The target is large ribosomal subunit protein bL9c from Gigartinales.

Target sequence: MKKSIEIILTNSNNQLGKRGDIIKVASGYAFNYLIPKHLAELVTKGKLKHHHMIQRIEDKQLKEKAIQARKIQTQLQKISKISISKKFGERQQIFGSINEKEILNTIFNYTGQKFEKKQIKLQEIKNLGIYHINIQILNNISVEIKLQILPKLKGYI

Starting minibinder sequence: DREWIRELESLFRILKRVLEENGKDVKGATGVFRSVARSMKRIIKRISEREVRLILEFLVMRLKLVEESGDASDLEDALEEFEKFIRSLKQ

All structures and outcomes here are computed, not measured, so each statement about binding is a prediction drawn from a modelled interface.

What happens when the starting binder takes the mutations E51A and E57T, both in helix 3?

Result: Predicted affinity falls sharply, and the starting design is kept. Binder E51 rests against target K154, and binder E57 only grazes target Q92. With both glutamates shortened and neutralized, the binder has no reliable placement. Such modest contacts do not explain so large a loss, and neither mutation can be singled out.

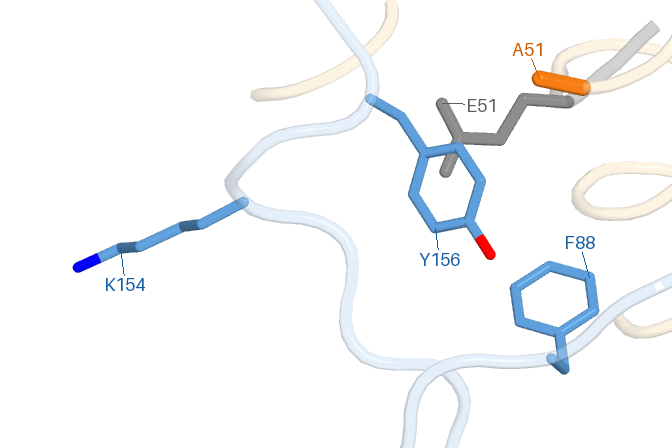
E51A near target F88, K154 and Y156, with the old side chain gray, the new one orange and target residues blue. Here and below, any dashes link polar atoms that lie close in one sampled model; the text follows the consensus of the predictions, so the two can differ.

How does the starting design respond to R62Q in helix 3?

Result: The variant is predicted to bind more weakly and is set aside. Binder R62 lies against target I130 and hydrogen-bonds to target Q148, whereas the glutamine variant cannot be placed with confidence. Glutamine can also form hydrogen bonds, so arginine's extra reach or its charge may be what matters.

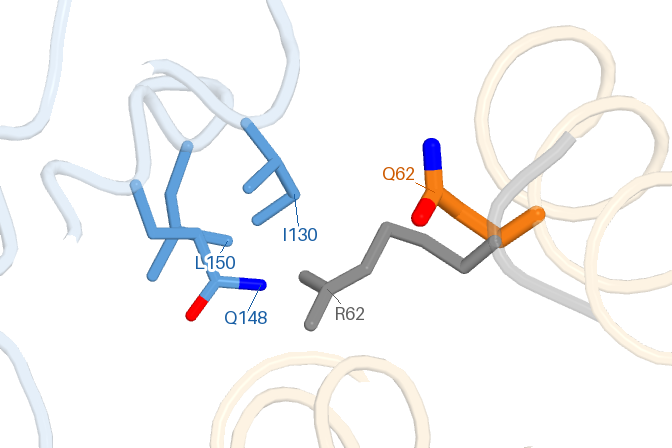
R62Q beside target I130, Q148 and L150.

What do D77F and E81A, both in helix 4, do to the starting design?

Result: The modelled interaction gets stronger, making this the best design so far. Binder position 77 trades salt bridges to target K81 and K146 for packing against target G129, I130, Q148 and L150. At binder position 81, the glutamate's contact with target L150 gives way to an alanine contact with target P151.

The binder shifts, and its E80 gains hydrogen bonds to target S83 and Q148, although helix 3 loses a few contacts. Covering a largely nonpolar patch and removing a charge from beside it could both help, but their effects cannot be separated here.

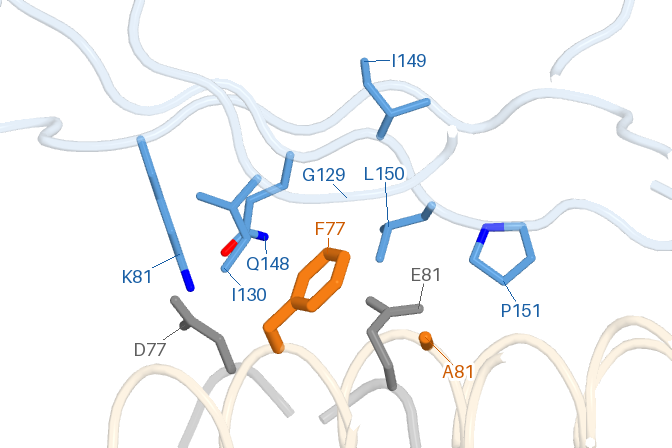
D77F and E81A with target K81, G129, I130, Q148, I149, L150 and P151.

With F77 and A81 in place, what is the effect of R62H in helix 3?

Result: Predicted affinity is much lower, and R62 stays. In the shifted arrangement, binder R62 only brushes target G129 and I130, yet the histidine variant finds no dependable pose. Histidine, like glutamine, is shorter than arginine and usually uncharged, but these faint contacts do not account for the size of the drop.

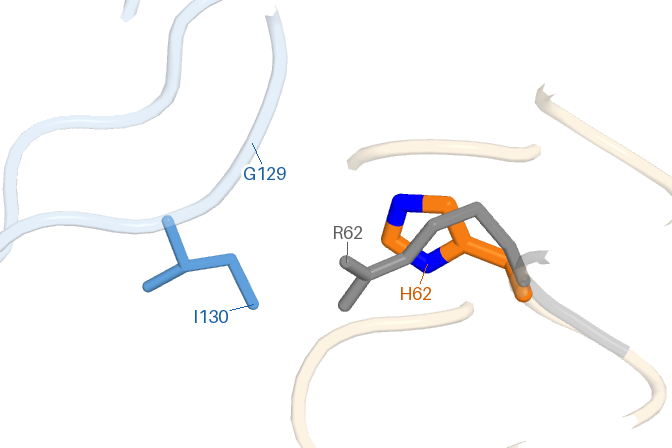
R62H near target G129 and I130, with the variant overlaid on the earlier design's pose.

How does the best design so far fare with F77S and S88V in helix 4?

Result: It is predicted to bind far more weakly, so both mutations are dropped. Binder F77 covers target G129, I130, Q148 and L150, and binder S88 sits against target L153. The variant's position on the target is uncertain. Serine offers neither a broad ring nor a charge at 77, which may be costly, though the branched valine at 88 could also contribute.

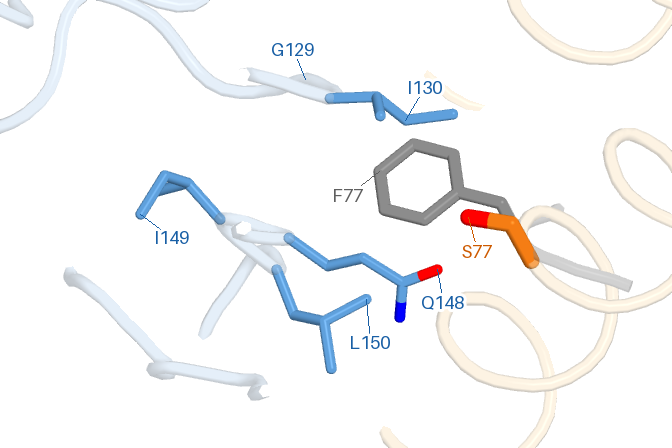
F77S with target G129, I130, Q148, I149 and L150, the variant superimposed on the earlier design's pose.

What follows from D25N, in one of the binder's loops?

Result: Predicted affinity is essentially unchanged, and the mutation is not carried forward. Neither aspartate nor asparagine makes a lasting contact with the target, so this charge seems to matter little to the interface.

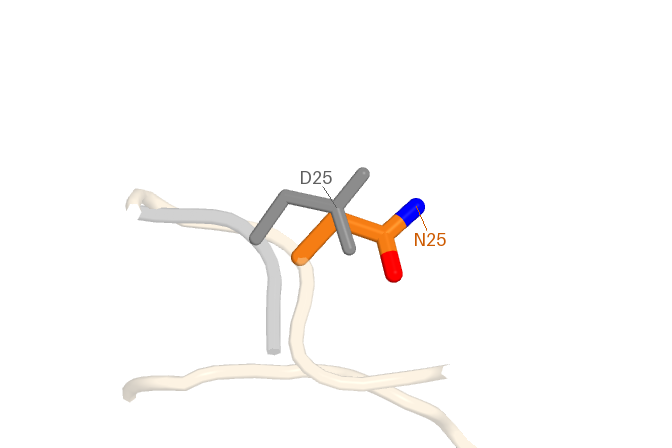
D25N, with no target residue close enough to be drawn.

What happens when E51D shortens an acidic side chain in helix 3?

Result: The modelled interaction stays about as strong, and E51 is retained. The aspartate gives up the glutamate's contact with target K154, while binder F77 picks up one with target I149. The K154 contact therefore looks dispensable in this design.

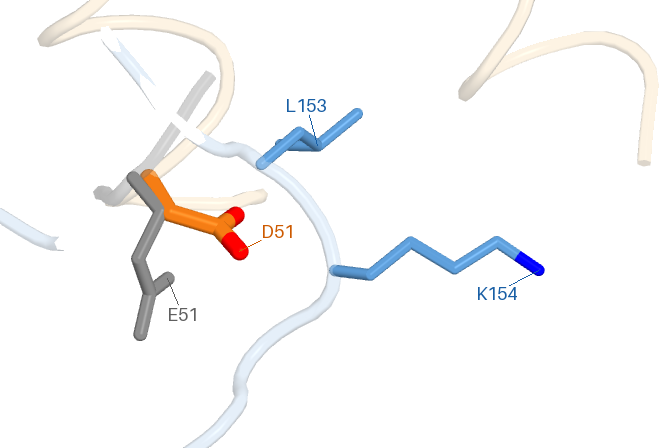
E51D next to target L153 and K154.

How do R50F in helix 3 and K84W in helix 4 affect the best design so far?

Result: Predicted affinity drops steeply, and neither mutation is kept. Binder R50 packs against target E90 and forms a salt bridge with it, while binder K84 just reaches target S85. With both positive residues turned aromatic, no convincing pose emerges. Phenylalanine cannot replace the salt bridge, a plausible cause, but the bulky tryptophan may share responsibility.

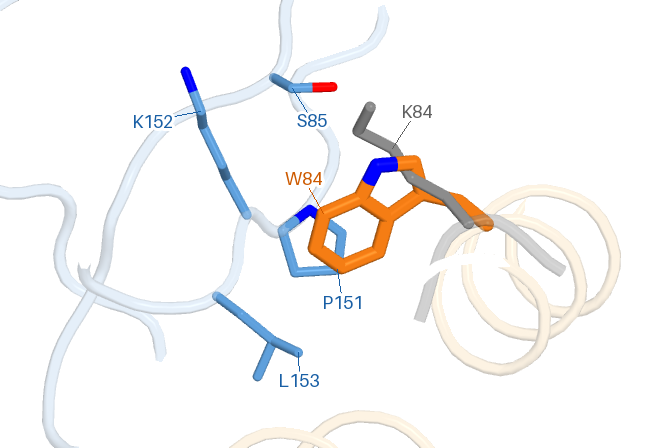
K84W near target S85, P151, K152 and L153.

What comes of pairing N22G, in a loop, with A81Y in helix 4?

Result: The variant is predicted to bind about as tightly, and the best design so far stands. Binder position 22 has no stable target contact with either residue. At 81, alanine touches only target P151, whereas tyrosine spreads over target L150, P151 and L153 and hydrogen-bonds to the P151 backbone.

The binder shifts, regaining the bond between its R62 and target Q148, but its L54, I55 and F58 lose contact with target E90, L153 and Q92, respectively. The gains and losses may simply cancel.

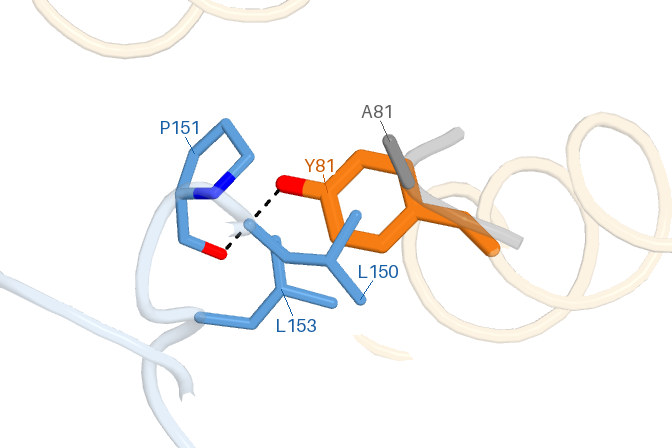
A81Y with target L150, P151 and L153.

What is the effect of the neighboring helix 4 mutations F77D and A78I?

Result: The modelled interaction gets much weaker, and the pair is discarded. Binder D77 forms a salt bridge with target K81 in place of the phenylalanine's broad packing. Binder I78 reaches target L150, where alanine had no steady contact.

The pose shifts, and binder E80 loses its salt bridge to target K81 and its hydrogen bonds to target S83 and Q148. That disruption may explain the loss, but it cannot be assigned to either mutation alone.

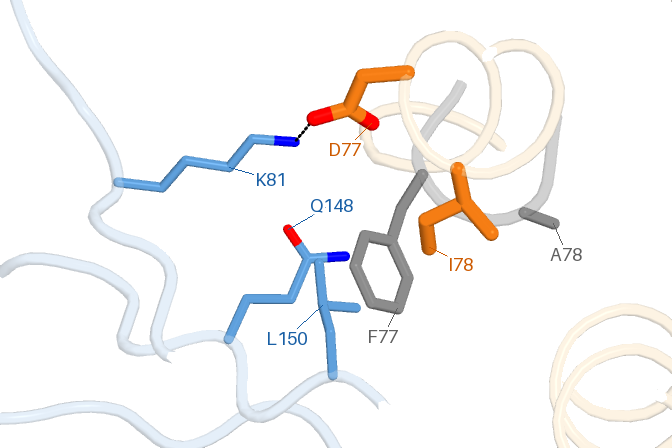
F77D and A78I with target K81, Q148 and L150, the old binder overlaid on the new pose.

How does the best design so far respond to L54V in helix 3 and F77I in helix 4?

Result: Predicted affinity is lower, so neither is adopted. Binder L54 lies against target F88, G89 and E90, and binder F77 against the patch around target I130 and L150. The variant docks differently, with its V54 only skimming target L153 and its I77 skimming target I157. Both replacements are hydrophobic but smaller and branched near the backbone, which suggests that shape matters at one or both sites.

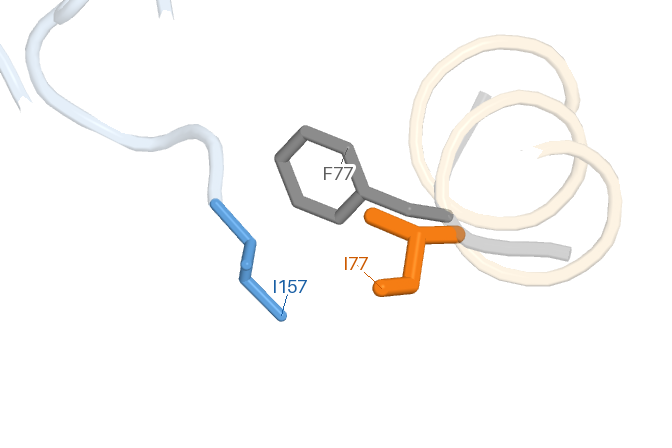
F77I and target I157, with the old binder superimposed on the new pose.

What do F58L in helix 3 and S88L in helix 4 do together?

Result: The variant is predicted to bind much more weakly and is not pursued. Binder F58 nestles against target Q92, L128 and P151, and binder S88 touches target L153. With leucine at both positions, the binder has no well-defined placement. Leucine might underfill the ring's site at 58, crowd the site at 88, or both.

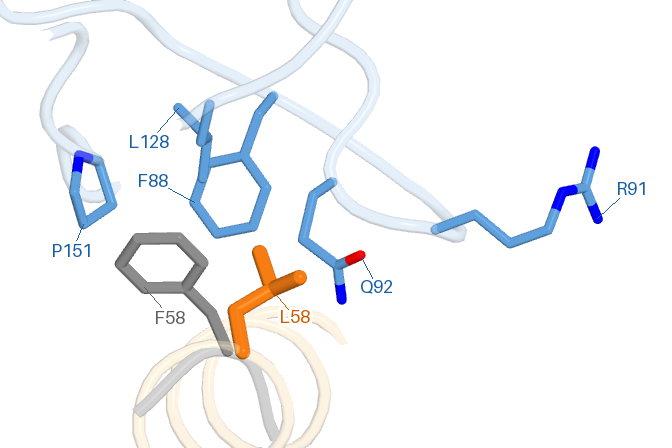
F58L with target F88, R91, Q92, L128 and P151, the variant overlaid on the earlier design's pose.

What happens with E51R in helix 3 and K84Y in helix 4?

Result: Predicted affinity rises, and this becomes the best design so far, with F77 and A81 still in place. Instead of touching target K154, binder position 51 now hydrogen-bonds to the backbone of target F88 and lies against target Y156. Binder Y84 packs against target S85 and hydrogen-bonds to it, where lysine made only glancing contact.

Binder S88 and Q91 also gain backbone hydrogen bonds with target K154, while binder L54 and A81 lose some packing. Both new side chains combine a broad surface with hydrogen-bonding groups, which seems to suit this area, but neither is tested alone.

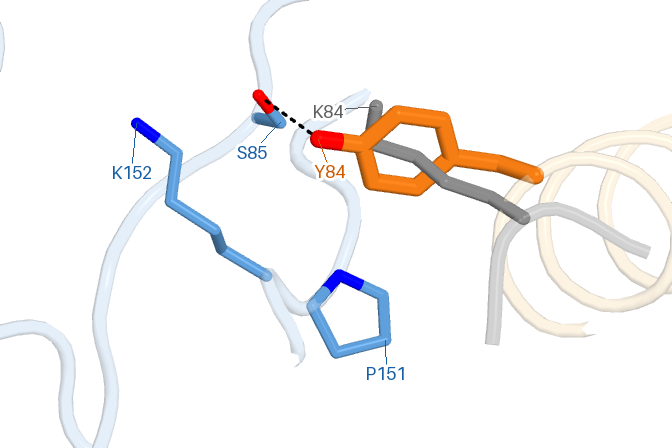
K84Y beside target S85, P151 and K152.

With R51 and Y84 in place, what is the effect of V52L in helix 3 and L89F in helix 4?

Result: Predicted affinity falls a long way, and both mutations are left behind. Binder position 52 loses its faint contact with target L153, and position 89 moves from target L153 to I157. The binder shifts, so that its F77 leaves target G129 and L150 and its E80 loses the salt bridge to target K81. Added bulk near target L153 may displace helix 4, at a cost that a few new contacts do not repay.

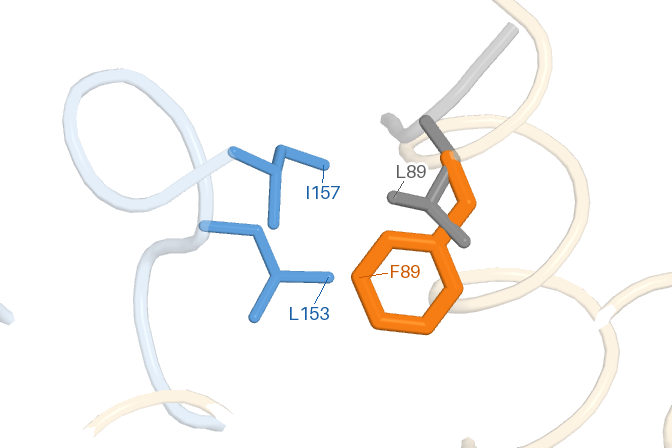
L89F with target L153 and I157.

How does the best design so far fare with F58I in helix 3?

Result: The modelled interaction gets far weaker, so F58 stays. The phenylalanine fits against target Q92, L128 and P151, while the isoleucine variant yields no trustworthy pose. This single mutation, consistent with the earlier leucine variant, suggests that the site needs a large, flat ring and that hydrophobicity alone is insufficient.

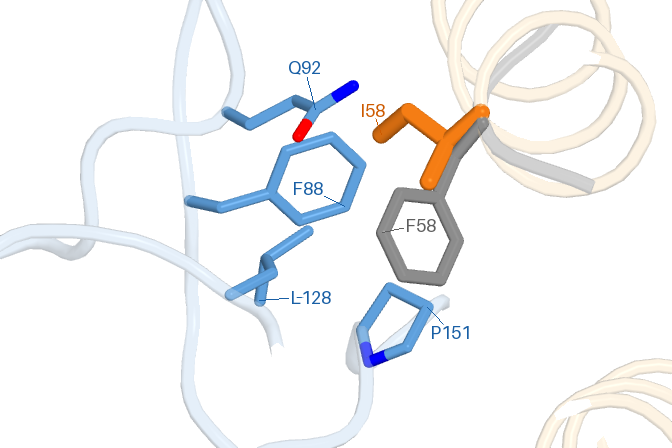
F58I with target F88, Q92, L128 and P151, the variant superimposed on the earlier design's pose.

What does F77D in helix 4 do to the design carrying R51, A81 and Y84?

Result: The variant is predicted to bind more tightly and becomes the best design so far. The phenylalanine's packing is replaced by salt bridges from binder D77 to target K81 and K146, packing against target I130 and K146, and a backbone hydrogen bond with target Q148. Binder R62 regains its hold on target I130 and Q148, and binder F58 reaches target G129.

An acid suits the two lysines, and its smaller size may let helix 3 settle closer. The earlier F77D variant, which also carried A78I and lacked R51 and Y84, bridged only to K81, so the benefit appears to depend on context. The earlier gain from D77F with E81A may likewise owe much to the alanine.

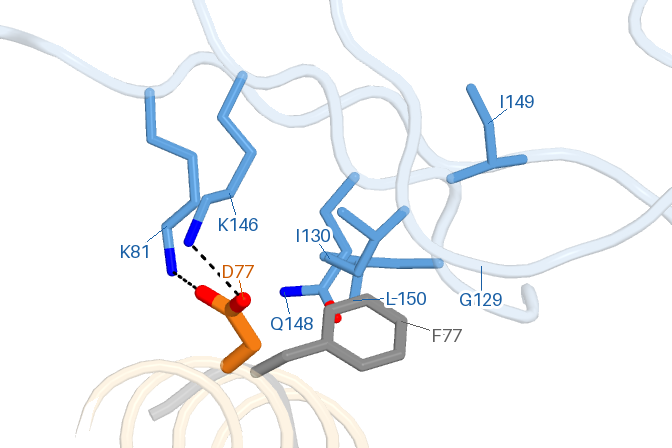
F77D with target K81, G129, I130, K146, Q148, I149 and L150.

With D77 restored, what follows from M61P in helix 3?

Result: Predicted affinity holds about level, and M61 is retained. Proline loses the methionine's contact with target Q92. Elsewhere, binder L54 gains contact with target E90 and binder F85 loses contact with target L153. The methionine contact seems minor, although proline tends to disrupt helices and this outcome says little about folding stability.

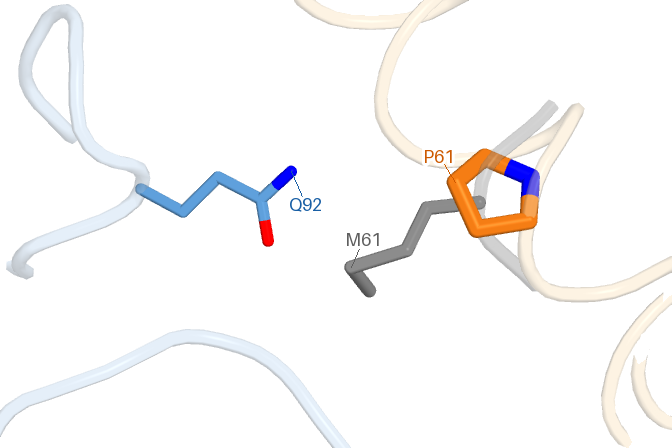
M61P near target Q92.

How do I55V and R62Q, both in helix 3, affect the best design so far?

Result: The modelled interaction gets weaker, and neither mutation is kept. Binder V55 touches the same target residues as the isoleucine: F88, P151 and L153. Binder Q62, however, only grazes target I130 and Q148, losing the arginine's packing and hydrogen bond. The bonds from binder E80 to target Q148 and from binder S88 to target K154 also disappear. R62Q is the likelier cause, since it lowers predicted affinity on its own in the starting design, but the valine may contribute.

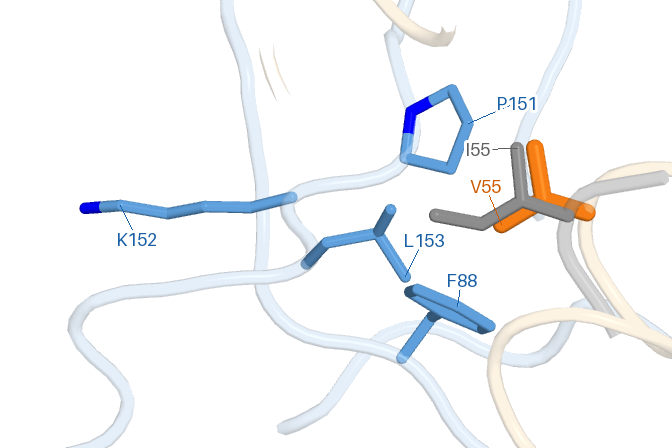
I55V with target F88, P151, K152 and L153.

The best design overall carries E51R, E81A and K84Y, with position 77 back to its original aspartate. It has a confidently modelled interface and is predicted to bind much more tightly than the starting design.

Final sequence: DREWIRELESLFRILKRVLEENGKDVKGATGVFRSVARSMKRIIKRISERRVRLILEFLVMRLKLVEESGDASDLEDALEAFEYFIRSLKQ

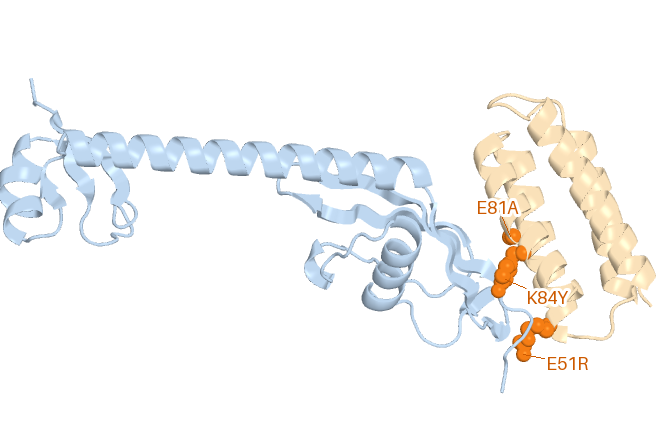
The whole final complex, with the target pale blue, the binder pale orange and the side chains that differ from the start as orange spheres.

For this target, the predictions favor a hydrophobic center with polar anchors around it, supplied by binder helices 3 and 4. The center needs the ring of binder F58 against target Q92, L128, G129 and P151. Beside it, binder L54 and I55 cover target F88, while binder I55, F85, S88 and L89 surround target L153.

Among the anchors, the predictions favor a long arginine at binder 62, reaching target I130 and Q148, and acids at binder 77 and 80 facing target K81, with D77 also engaging target K146. Binder R50 pairs with target E90. Arginine at binder 51 and tyrosine at 84 are favored as a pair, hydrogen-bonding to the target's F88 backbone and S85. Alanine is sufficient at binder 81.

The clearest things to avoid are an aliphatic side chain at binder 58 and a shorter, neutral one at 62. Removing the charge at binder 50 or adding bulk at 52, 78, 88 or 89 also looks risky, though that evidence comes only from paired mutations. Extra local contacts bring no predicted gain in several variants where the binder shifts and gives up contacts elsewhere.